# Side chains at a minibinder's interface with PhoP

PhoP, the alkaline phosphatase synthesis transcriptional regulatory protein, is a bacterial response regulator. The site considered here combines an exposed helix, an acidic cluster and a neighbouring loop.

Target sequence: MRVLLIEDEPNITEALRFVLSRDGWLVDTHADGATALRAIADKAPQVIVLDVMLPNRSGFEILRDLRAQGSSVPVLMLTARGQQRDRDLAQAAGATAFMTKPFSNADIVAALRALRPSDAPRVSP

Starting minibinder, 68 residues: SLEELREAQRIYNKIVRNIPDHRPRVEAAGLGGGAADAAQFKLNDLLFAKSLMAQSISDILREMAAAQ

Modelled complex:
């Protein structure tokens, strides 16, 4: 399973890479919001972790454009602000899940496991 | 494993070295919520990364103790 971390702080990306690699993820990272959509296309991740605060483009803008392109890839948004307005904006942009920093290792491991594509469909019509 | 513990410790120590000795103040551009806010977010990100690695070290130690 491949996850793409779109996060500009290298200390966070190194920490999350360690945490998620121990849970069995193949982890790619990308730091620049302006080129994030190209990185998503190039790396073809199965799950995306997307920080709201990025240089050059916000995570909300990136996600909205990603969904406008027709992608349904699960996206976990990360933010330092947990107000209801921020959750509403994440949902409106098309986020699959939303987490406030700081969070625990167990929190993000559980969140990504819940977003992981399964061998069989989980949802029935 | 001991290899995982060494790597987690290496990452933890690297993060700690990046934490500034002093919090950003007016010297970080003086006026703006922008520059001061950015410096505060940077500090918060470093502290968060440190906590993730501290937690990883604790988890690895627990796993190693359980394997005895």
């Amino acid at each position: 399973m491949r996850v793409l971390l779109i996060e500009d702080e290298p200390n966070i990306t190194e920490a999350l890479r360690f945490v998620l690699s121990r849970d069995g993820w193949l982890v790619d990272t990308h730091a620049d919001g302006a080129t994030a959509l190209r990185a998503i296309a190039d790396k073809a991740p199965q799950v995306i972790v997307l920080d709201v605060m990025l240089p050059n483009r916000s995570g909300f803008e990136i996600l909205r454009d990603l969904r406008a392109q027709g992608s349904s890839v699960p996206v976990l948004m990360l933010t330092a602000r947990g107000q209801q307005r921020d959750r509403d904006l994440a949902q409106a942009a098309g986020a699959t899940a939303f987490m406030t920093k700081p969070f625990s290792n167990a929190d993000i491991v559980a969140a990504l496991r819940a977003l992981r594509p399964s061998d069989a469909p989980r949802v029935s019509p | 494993s001991l290899e995982e513990l060494r790597e987690a410790q290496r990452i933890y120590n690297k993060i700690v070295r990046n934490i500034p000795d002093h919090r950003p103040r007016v010297e970080a551009a003086g006026l703006g919520g922008g520059a001061a806010d950015a410096a505060q977010f940077k500090l918060n990100d470093l502290l968060f990364a440190k906590s993730l690695m501290a937690q990883s070290i604790s988890d690895i130690l627990r796993e190693m103790a359980a394997a005895q």

On the target, the helix presents Asn11, Ile12, Glu14, Ala15, Leu16, Phe18 and Arg22. Glu7, Asp8, Glu9 and Asp51 form the cluster, and the loop leads from Lys101 to Asn105. The binder meets this surface with two helices.

All structures and binding effects here are computed, and none of these binders has been made or assayed. Each trial places substitutions in the current lead, initially the starting binder, and is compared with it.

## The target helix and neighbouring loop

Trial 1 changes glutamate 4 to glutamine and leucine 52 to valine. Glu4, in the binder's first helix, forms a salt bridge with target Arg22. Leu52, in the second, rests against target Ala15 and Leu16. Predicted affinity is essentially unchanged, and the current lead stays. Gln4 hydrogen-bonds to Arg22, while Val52 keeps Ala15 and a backbone hydrogen bond to target Asn105, so both plausibly preserve enough of the original interactions.

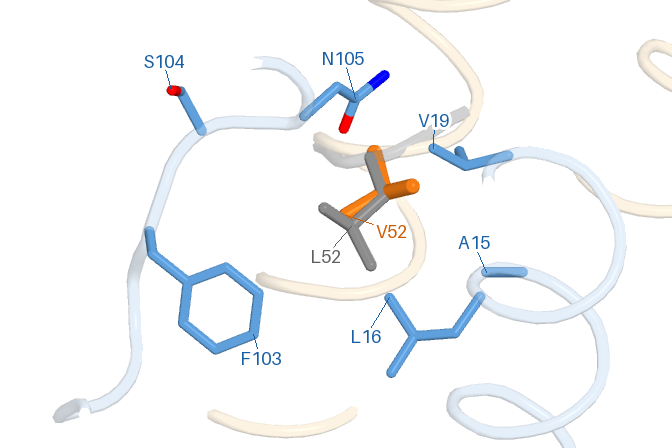
Leucine 52 to valine near target Ala15, Leu16 and Asn105, with the old side chain gray, the new one orange and target residues blue. Throughout, dashed lines are the polar contacts of just the one model drawn; the text goes by what most predictions agree on, which may be fewer bonds.

Trial 2 changes alanine 8 to leucine and glutamine 55 to serine. Binder Ala8 touches target Phe18, while Gln55 lies against target Ser104 and hydrogen-bonds to the Asn105 backbone. The variant ranks lower. Ser55 only grazes Asn105. Leu8 still meets Phe18, but binder Glu7, Ile11 and Met53 lose that ring, suggesting that the added bulk displaces its neighbours.

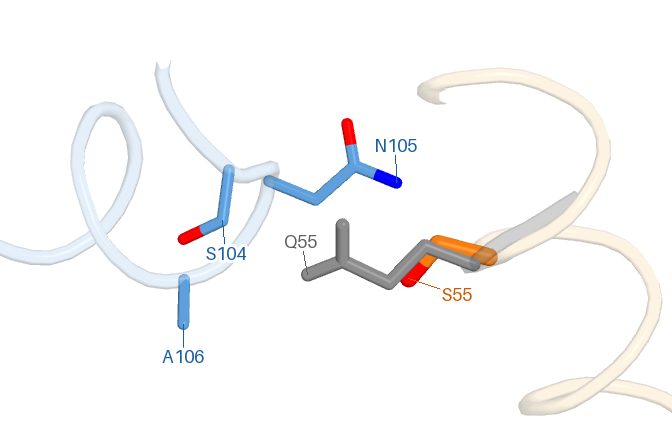
Glutamine 55 to serine, beside target Ser104 and Asn105.

Trial 3 pairs glutamine 55 to serine with phenylalanine 48 to leucine. Binder Phe48 sits among target Ile12, Lys101, Pro102 and Phe103. The pair comes out level in the prediction and is not kept. Leu48 reaches the same partners, so an aromatic ring seems unnecessary. The tolerance of Ser55 here also points toward Leu8 as the likelier problem in trial 2.

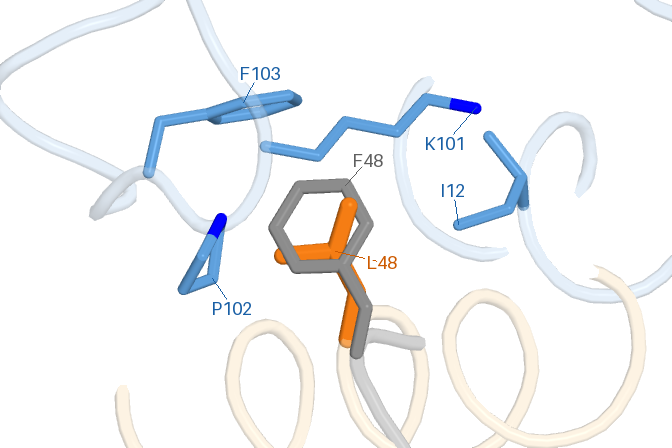
Phenylalanine 48 to leucine, among target Ile12, Lys101, Pro102 and Phe103.

Trial 4 changes isoleucine 11 to threonine and lysine 14 to phenylalanine in the first helix. Binder Ile11 leans on target Glu14 and Phe18, and Lys14 pairs with that glutamate. These substitutions are predicted to weaken binding. Thr11 makes no lasting contact, and Phe14 merely brushes target Asn11. Lost packing, the lost salt bridge or both could be responsible.

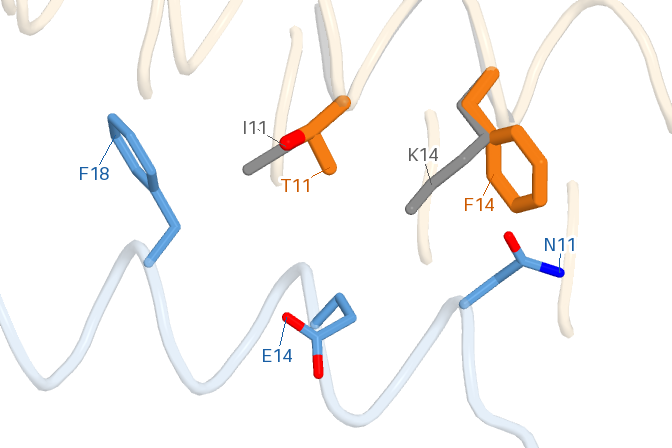
Isoleucine 11 to threonine and lysine 14 to phenylalanine, facing target Asn11, Glu14 and Phe18.

## Around target Asn11

Trial 5 changes asparagine 18 to threonine and alanine 49 to methionine. Binder Asn18 skims target Asn11, while Ala49 nestles against target Asn11 and Ile12. Predicted affinity is lower. Thr18 remains marginal, and Met49 keeps only Ile12. Binder Phe48 also loses target Ile12, and Leu52 loses target Ala15, as though methionine props the helices apart.

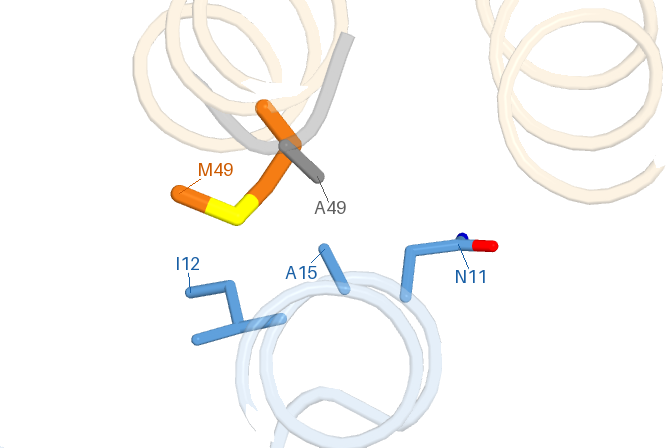
Alanine 49 to methionine, opposite target Asn11, Ile12 and Ala15.

Trial 6 changes isoleucine 15 to histidine and leucine 46 to glutamine. Both original residues, one from each binder helix, touch target Asn11. The design comes out behind in the prediction. His15 keeps its contact and adds a hydrogen bond to the Asn11 backbone, but Gln46 scarcely reaches the target. The new bond may not repay the lost packing and the cost of stripping water from polar groups.

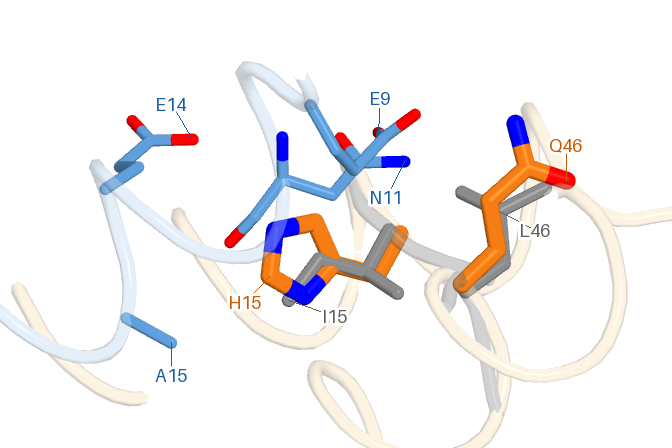
Isoleucine 15 to histidine and leucine 46 to glutamine, around target Glu9 and Asn11.

## The acidic cluster and the periphery

Trial 7 changes glutamate 3 to proline and aspartate 45 to glutamate. Binder Glu3 has no regular partner. Asp45, in the second helix, touches target Glu9 and Ile12 and forms a salt bridge with target Lys101. The variant ranks higher and becomes the current lead. Pro3 stays off the interface, while Glu45 keeps those contacts and also approaches target Asp8 and Asp51. Its extra reach may improve the fit despite the like charges, but neither substitution is tested alone.

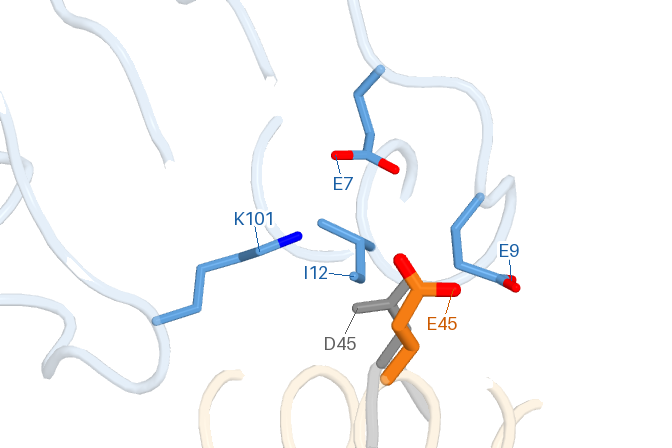
Aspartate 45 to glutamate, near target Glu7, Glu9, Ile12 and Lys101.

Trial 8 changes proline 24 to arginine in the first helix and leucine 61 to lysine in the second. Neither original residue consistently touches PhoP. Predicted affinity is higher, and both substitutions join the current lead. The contacts do not explain this: neither new residue engages the target, binder Glu45 loses its bridge to target Lys101, and binder Asn18 loses a hydrogen bond to target Asn11. Removing a helical proline or a possibly exposed leucine might favor the binder's fold.

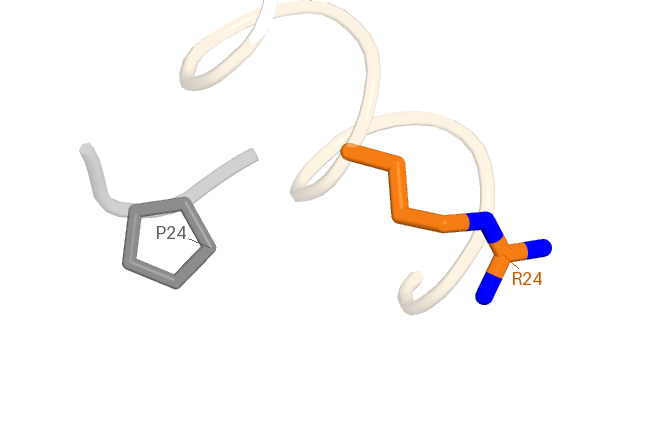
Proline 24 to arginine, with the old binder overlaid on the new pose and no target residue near enough to draw.

Trial 9 changes lysine 14 to tyrosine and glutamate 45 to arginine. Binder Lys14 pairs with target Glu14, and Glu45 sits by the acidic cluster. The result ranks lower. Arg45 forms salt bridges with target Glu7 and Asp8 but approaches the positive target Lys101. Target Glu14 meanwhile loses its interactions with binder positions 10, 11 and 14. These costs may outweigh the new charge pairs.

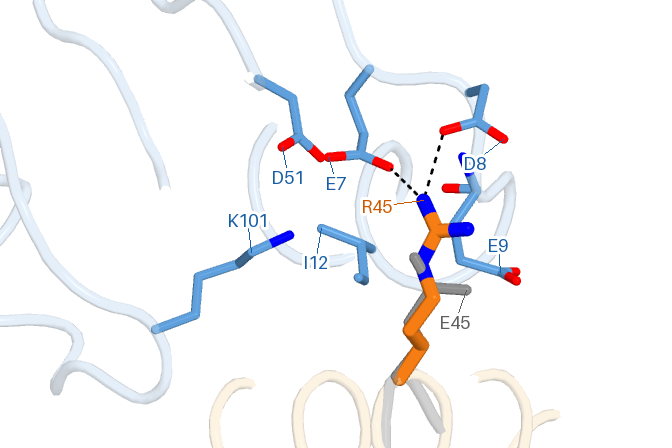
Glutamate 45 to arginine, among target Glu7, Asp8, Glu9, Asp51 and Lys101.

## Along the binder's second helix

Trial 10 changes leucine 46 to histidine and methionine 53 to histidine. Binder Leu46 meets target Asn11, and Met53 covers target Ala15 and Phe18. The variant comes out far behind in the prediction. His46 makes only glancing contact and His53 retains just Ala15, while binder Glu7 and Ile11 also lose Phe18. Rigid polar rings appear to be poor replacements for this nonpolar packing.

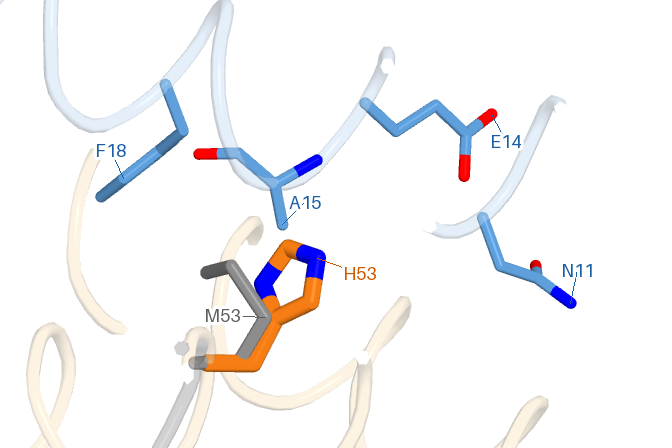
Methionine 53 to histidine, beside target Ala15 and Phe18.

Trial 11 changes glutamate 45 to aspartate and methionine 53 to valine. Binder Glu45 touches target Glu9 and Ile12, and Met53 spans target Ala15 and Phe18. Together they are predicted to weaken binding. Asp45 keeps only Ile12 and Val53 only Ala15, suggesting that reach matters at one or both positions.

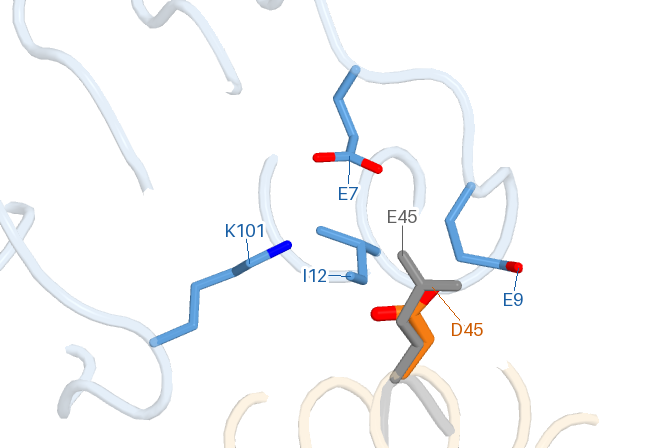
Glutamate 45 to aspartate, near target Glu9, Ile12 and Lys101.

Trial 12 changes leucine 52 to histidine and isoleucine 60 to threonine. Binder Leu52 contacts target Ala15 and Leu16, while Ile60 lies against target Phe18 and Arg22. Predicted affinity is much lower. His52 gains a hydrogen bond to target Asn105 but leaves Ala15, and Thr60 hydrogen-bonds to Arg22 but leaves Phe18. Again, polar bonds seem not to compensate for lost nonpolar contact.

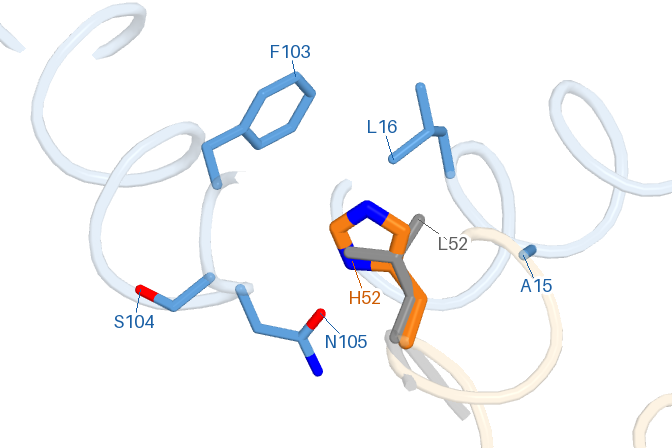
Leucine 52 to histidine, among target Ala15, Leu16, Phe103 and Asn105.

Trial 13 changes glutamine 40 to arginine and lysine 42 to glutamine. Binder Gln40 has no persistent partner, whereas Lys42 forms a salt bridge with target Glu9. The ranking hardly moves, so the current lead stands. Neither new residue holds a target contact, but binder Glu45 regains its bridge to target Lys101. The Lys42 bridge may be worth little, or its loss may be offset.

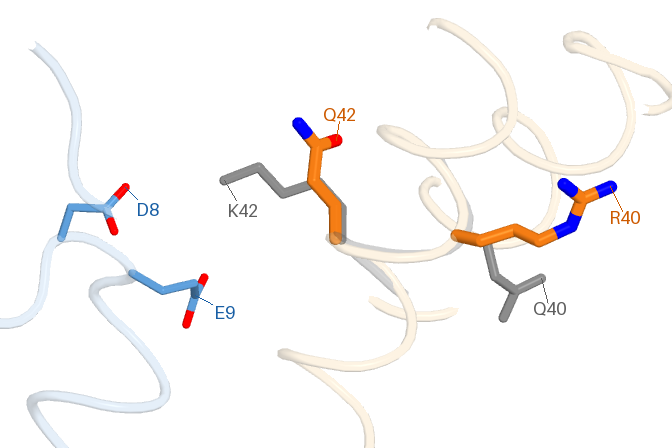
Lysine 42 to glutamine and glutamine 40 to arginine, with target Asp8 and Glu9.

Trial 14 changes leucine 52 to valine and glutamine 55 to glycine. Binder Leu52 touches target Ala15 and Leu16, and Gln55 meets target Ser104 and Asn105. Predicted affinity is about the same, and neither substitution is retained. Val52 preserves the leucine's contacts, while Gly55 nearly loses touch. As in trial 3, the glutamine side chain looks dispensable.

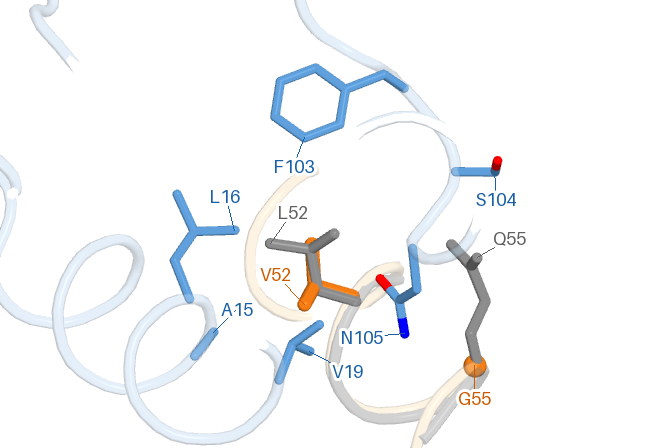
Leucine 52 to valine and glutamine 55 to glycine, near target Ala15, Leu16, Ser104 and Asn105.

## Around target Phe18 and Arg22

Trial 15 changes arginine 10 to lysine and serine 56 to valine. Binder Arg10 forms a salt bridge with target Glu14, while Ser56 touches target Phe18 and hydrogen-bonds to target Asn105. This design ranks lower. Lys10 drops the bridge despite keeping the charge, and Val56 retains Phe18 but has no hydroxyl for Asn105. Either missing polar interaction could account for the result.

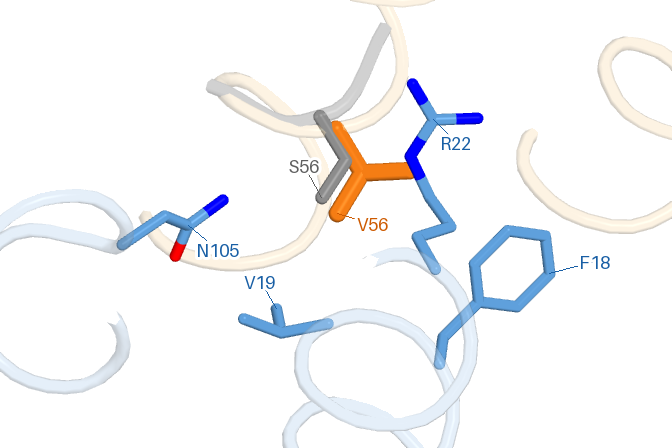
Serine 56 to valine, beside target Phe18 and Asn105.

Trial 16 changes leucine 52 to proline and serine 56 to phenylalanine. Both original residues touch the target helix and hydrogen-bond to target Asn105, Leu52 through its backbone. The pair is predicted to weaken binding greatly. No reliable bound arrangement emerges, so new contacts cannot be assigned. Proline may distort the binder's helix, and phenylalanine may be too large for the serine's space.

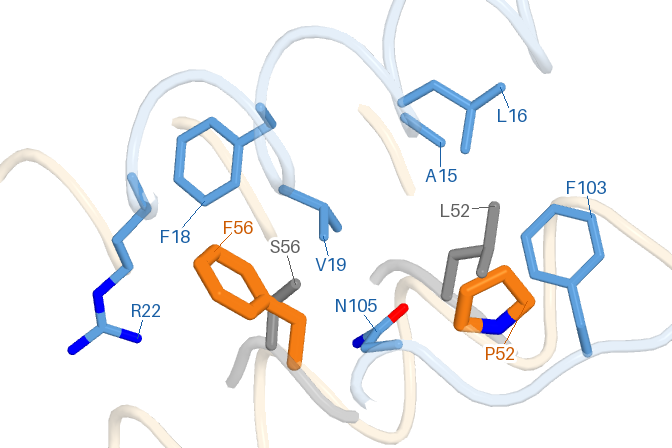
Serine 56 to phenylalanine and leucine 52 to proline, with target Ala15, Leu16, Phe18 and Asn105.

Trial 17 changes leucine 46 to phenylalanine and serine 56 to arginine. Binder Leu46 rests on target Asn11, and Ser56 links target Phe18 and Asn105. The variant ranks far lower. Phe46 makes only faint contact. Arg56 loses the serine's hydrogen bond and puts positive charge beside target Arg22, which parts from binder Ile60. Repulsion, crowding and poorer packing may all contribute.

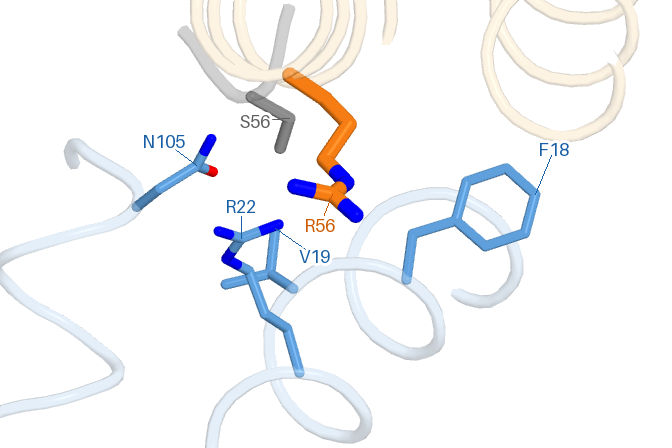
Serine 56 to arginine, near target Phe18, Arg22 and Asn105.

Trial 18 changes glutamate 4 to methionine and glutamate 63 to aspartate. Both binder glutamates form salt bridges with target Arg22. The prediction is roughly a tie, leaving the current lead in place. Asp63 keeps its bridge, and Met4 lies against target Phe18 and Arg22, perhaps trading a charge pair for comparable packing.

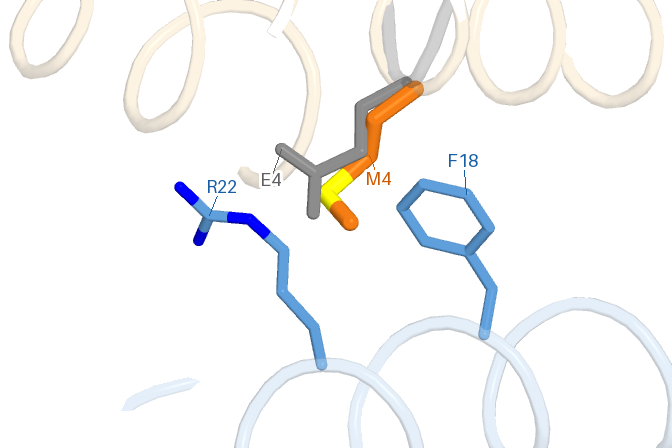
Glutamate 4 to methionine, facing target Phe18 and Arg22.

## The whole interface

The best design overall comes from trial 8 and ranks far higher than the start in the prediction. It carries Pro3, Arg24, Glu45 and Lys61, of which only Glu45 steadily contacts PhoP.

Final sequence: SLPELREAQRIYNKIVRNIPDHRRRVEAAGLGGGAADAAQFKLNELLFAKSLMAQSISDIKREMAAAQ

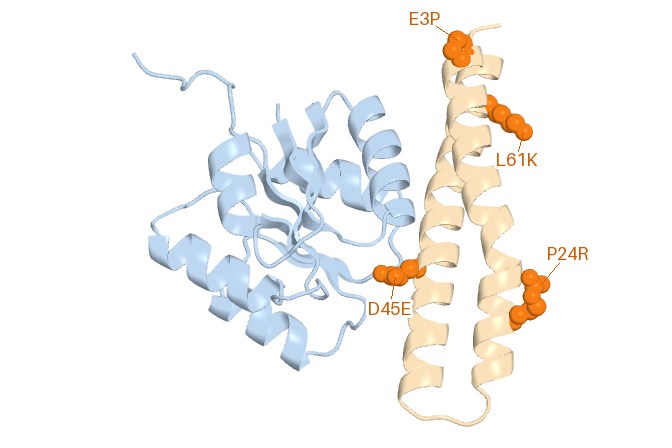
The final complex, with the target pale blue, the binder pale orange and side chains that differ from the start as orange spheres.

Because substitutions come in pairs, preferences at single positions are inferences. The predictions favor nonpolar coverage of the target helix: binder Ile11, Met53 and Ile60 around target Phe18, and binder Ile15 and Leu46 against target Asn11. Binder position 48 accepts phenylalanine or leucine, and position 52 leucine or valine. Small residues are favored between these, with alanine at 8 and 49 and a hydrogen-bonding serine at 56.

Among charges, the predictions favor binder Arg10 and Lys14 opposite target Glu14, and glutamate at 45 despite its acidic neighbours. Either acid at binder position 63 can pair with target Arg22, while positions 4, 42 and 55 appear permissive. Away from the interface, binder Arg24 and Lys61 are favored together.

The predictions argue against bulk at binder positions 8, 49 and 56, proline within the contact stretch of a helix, and polar replacements for the nonpolar core, even when they add a hydrogen bond.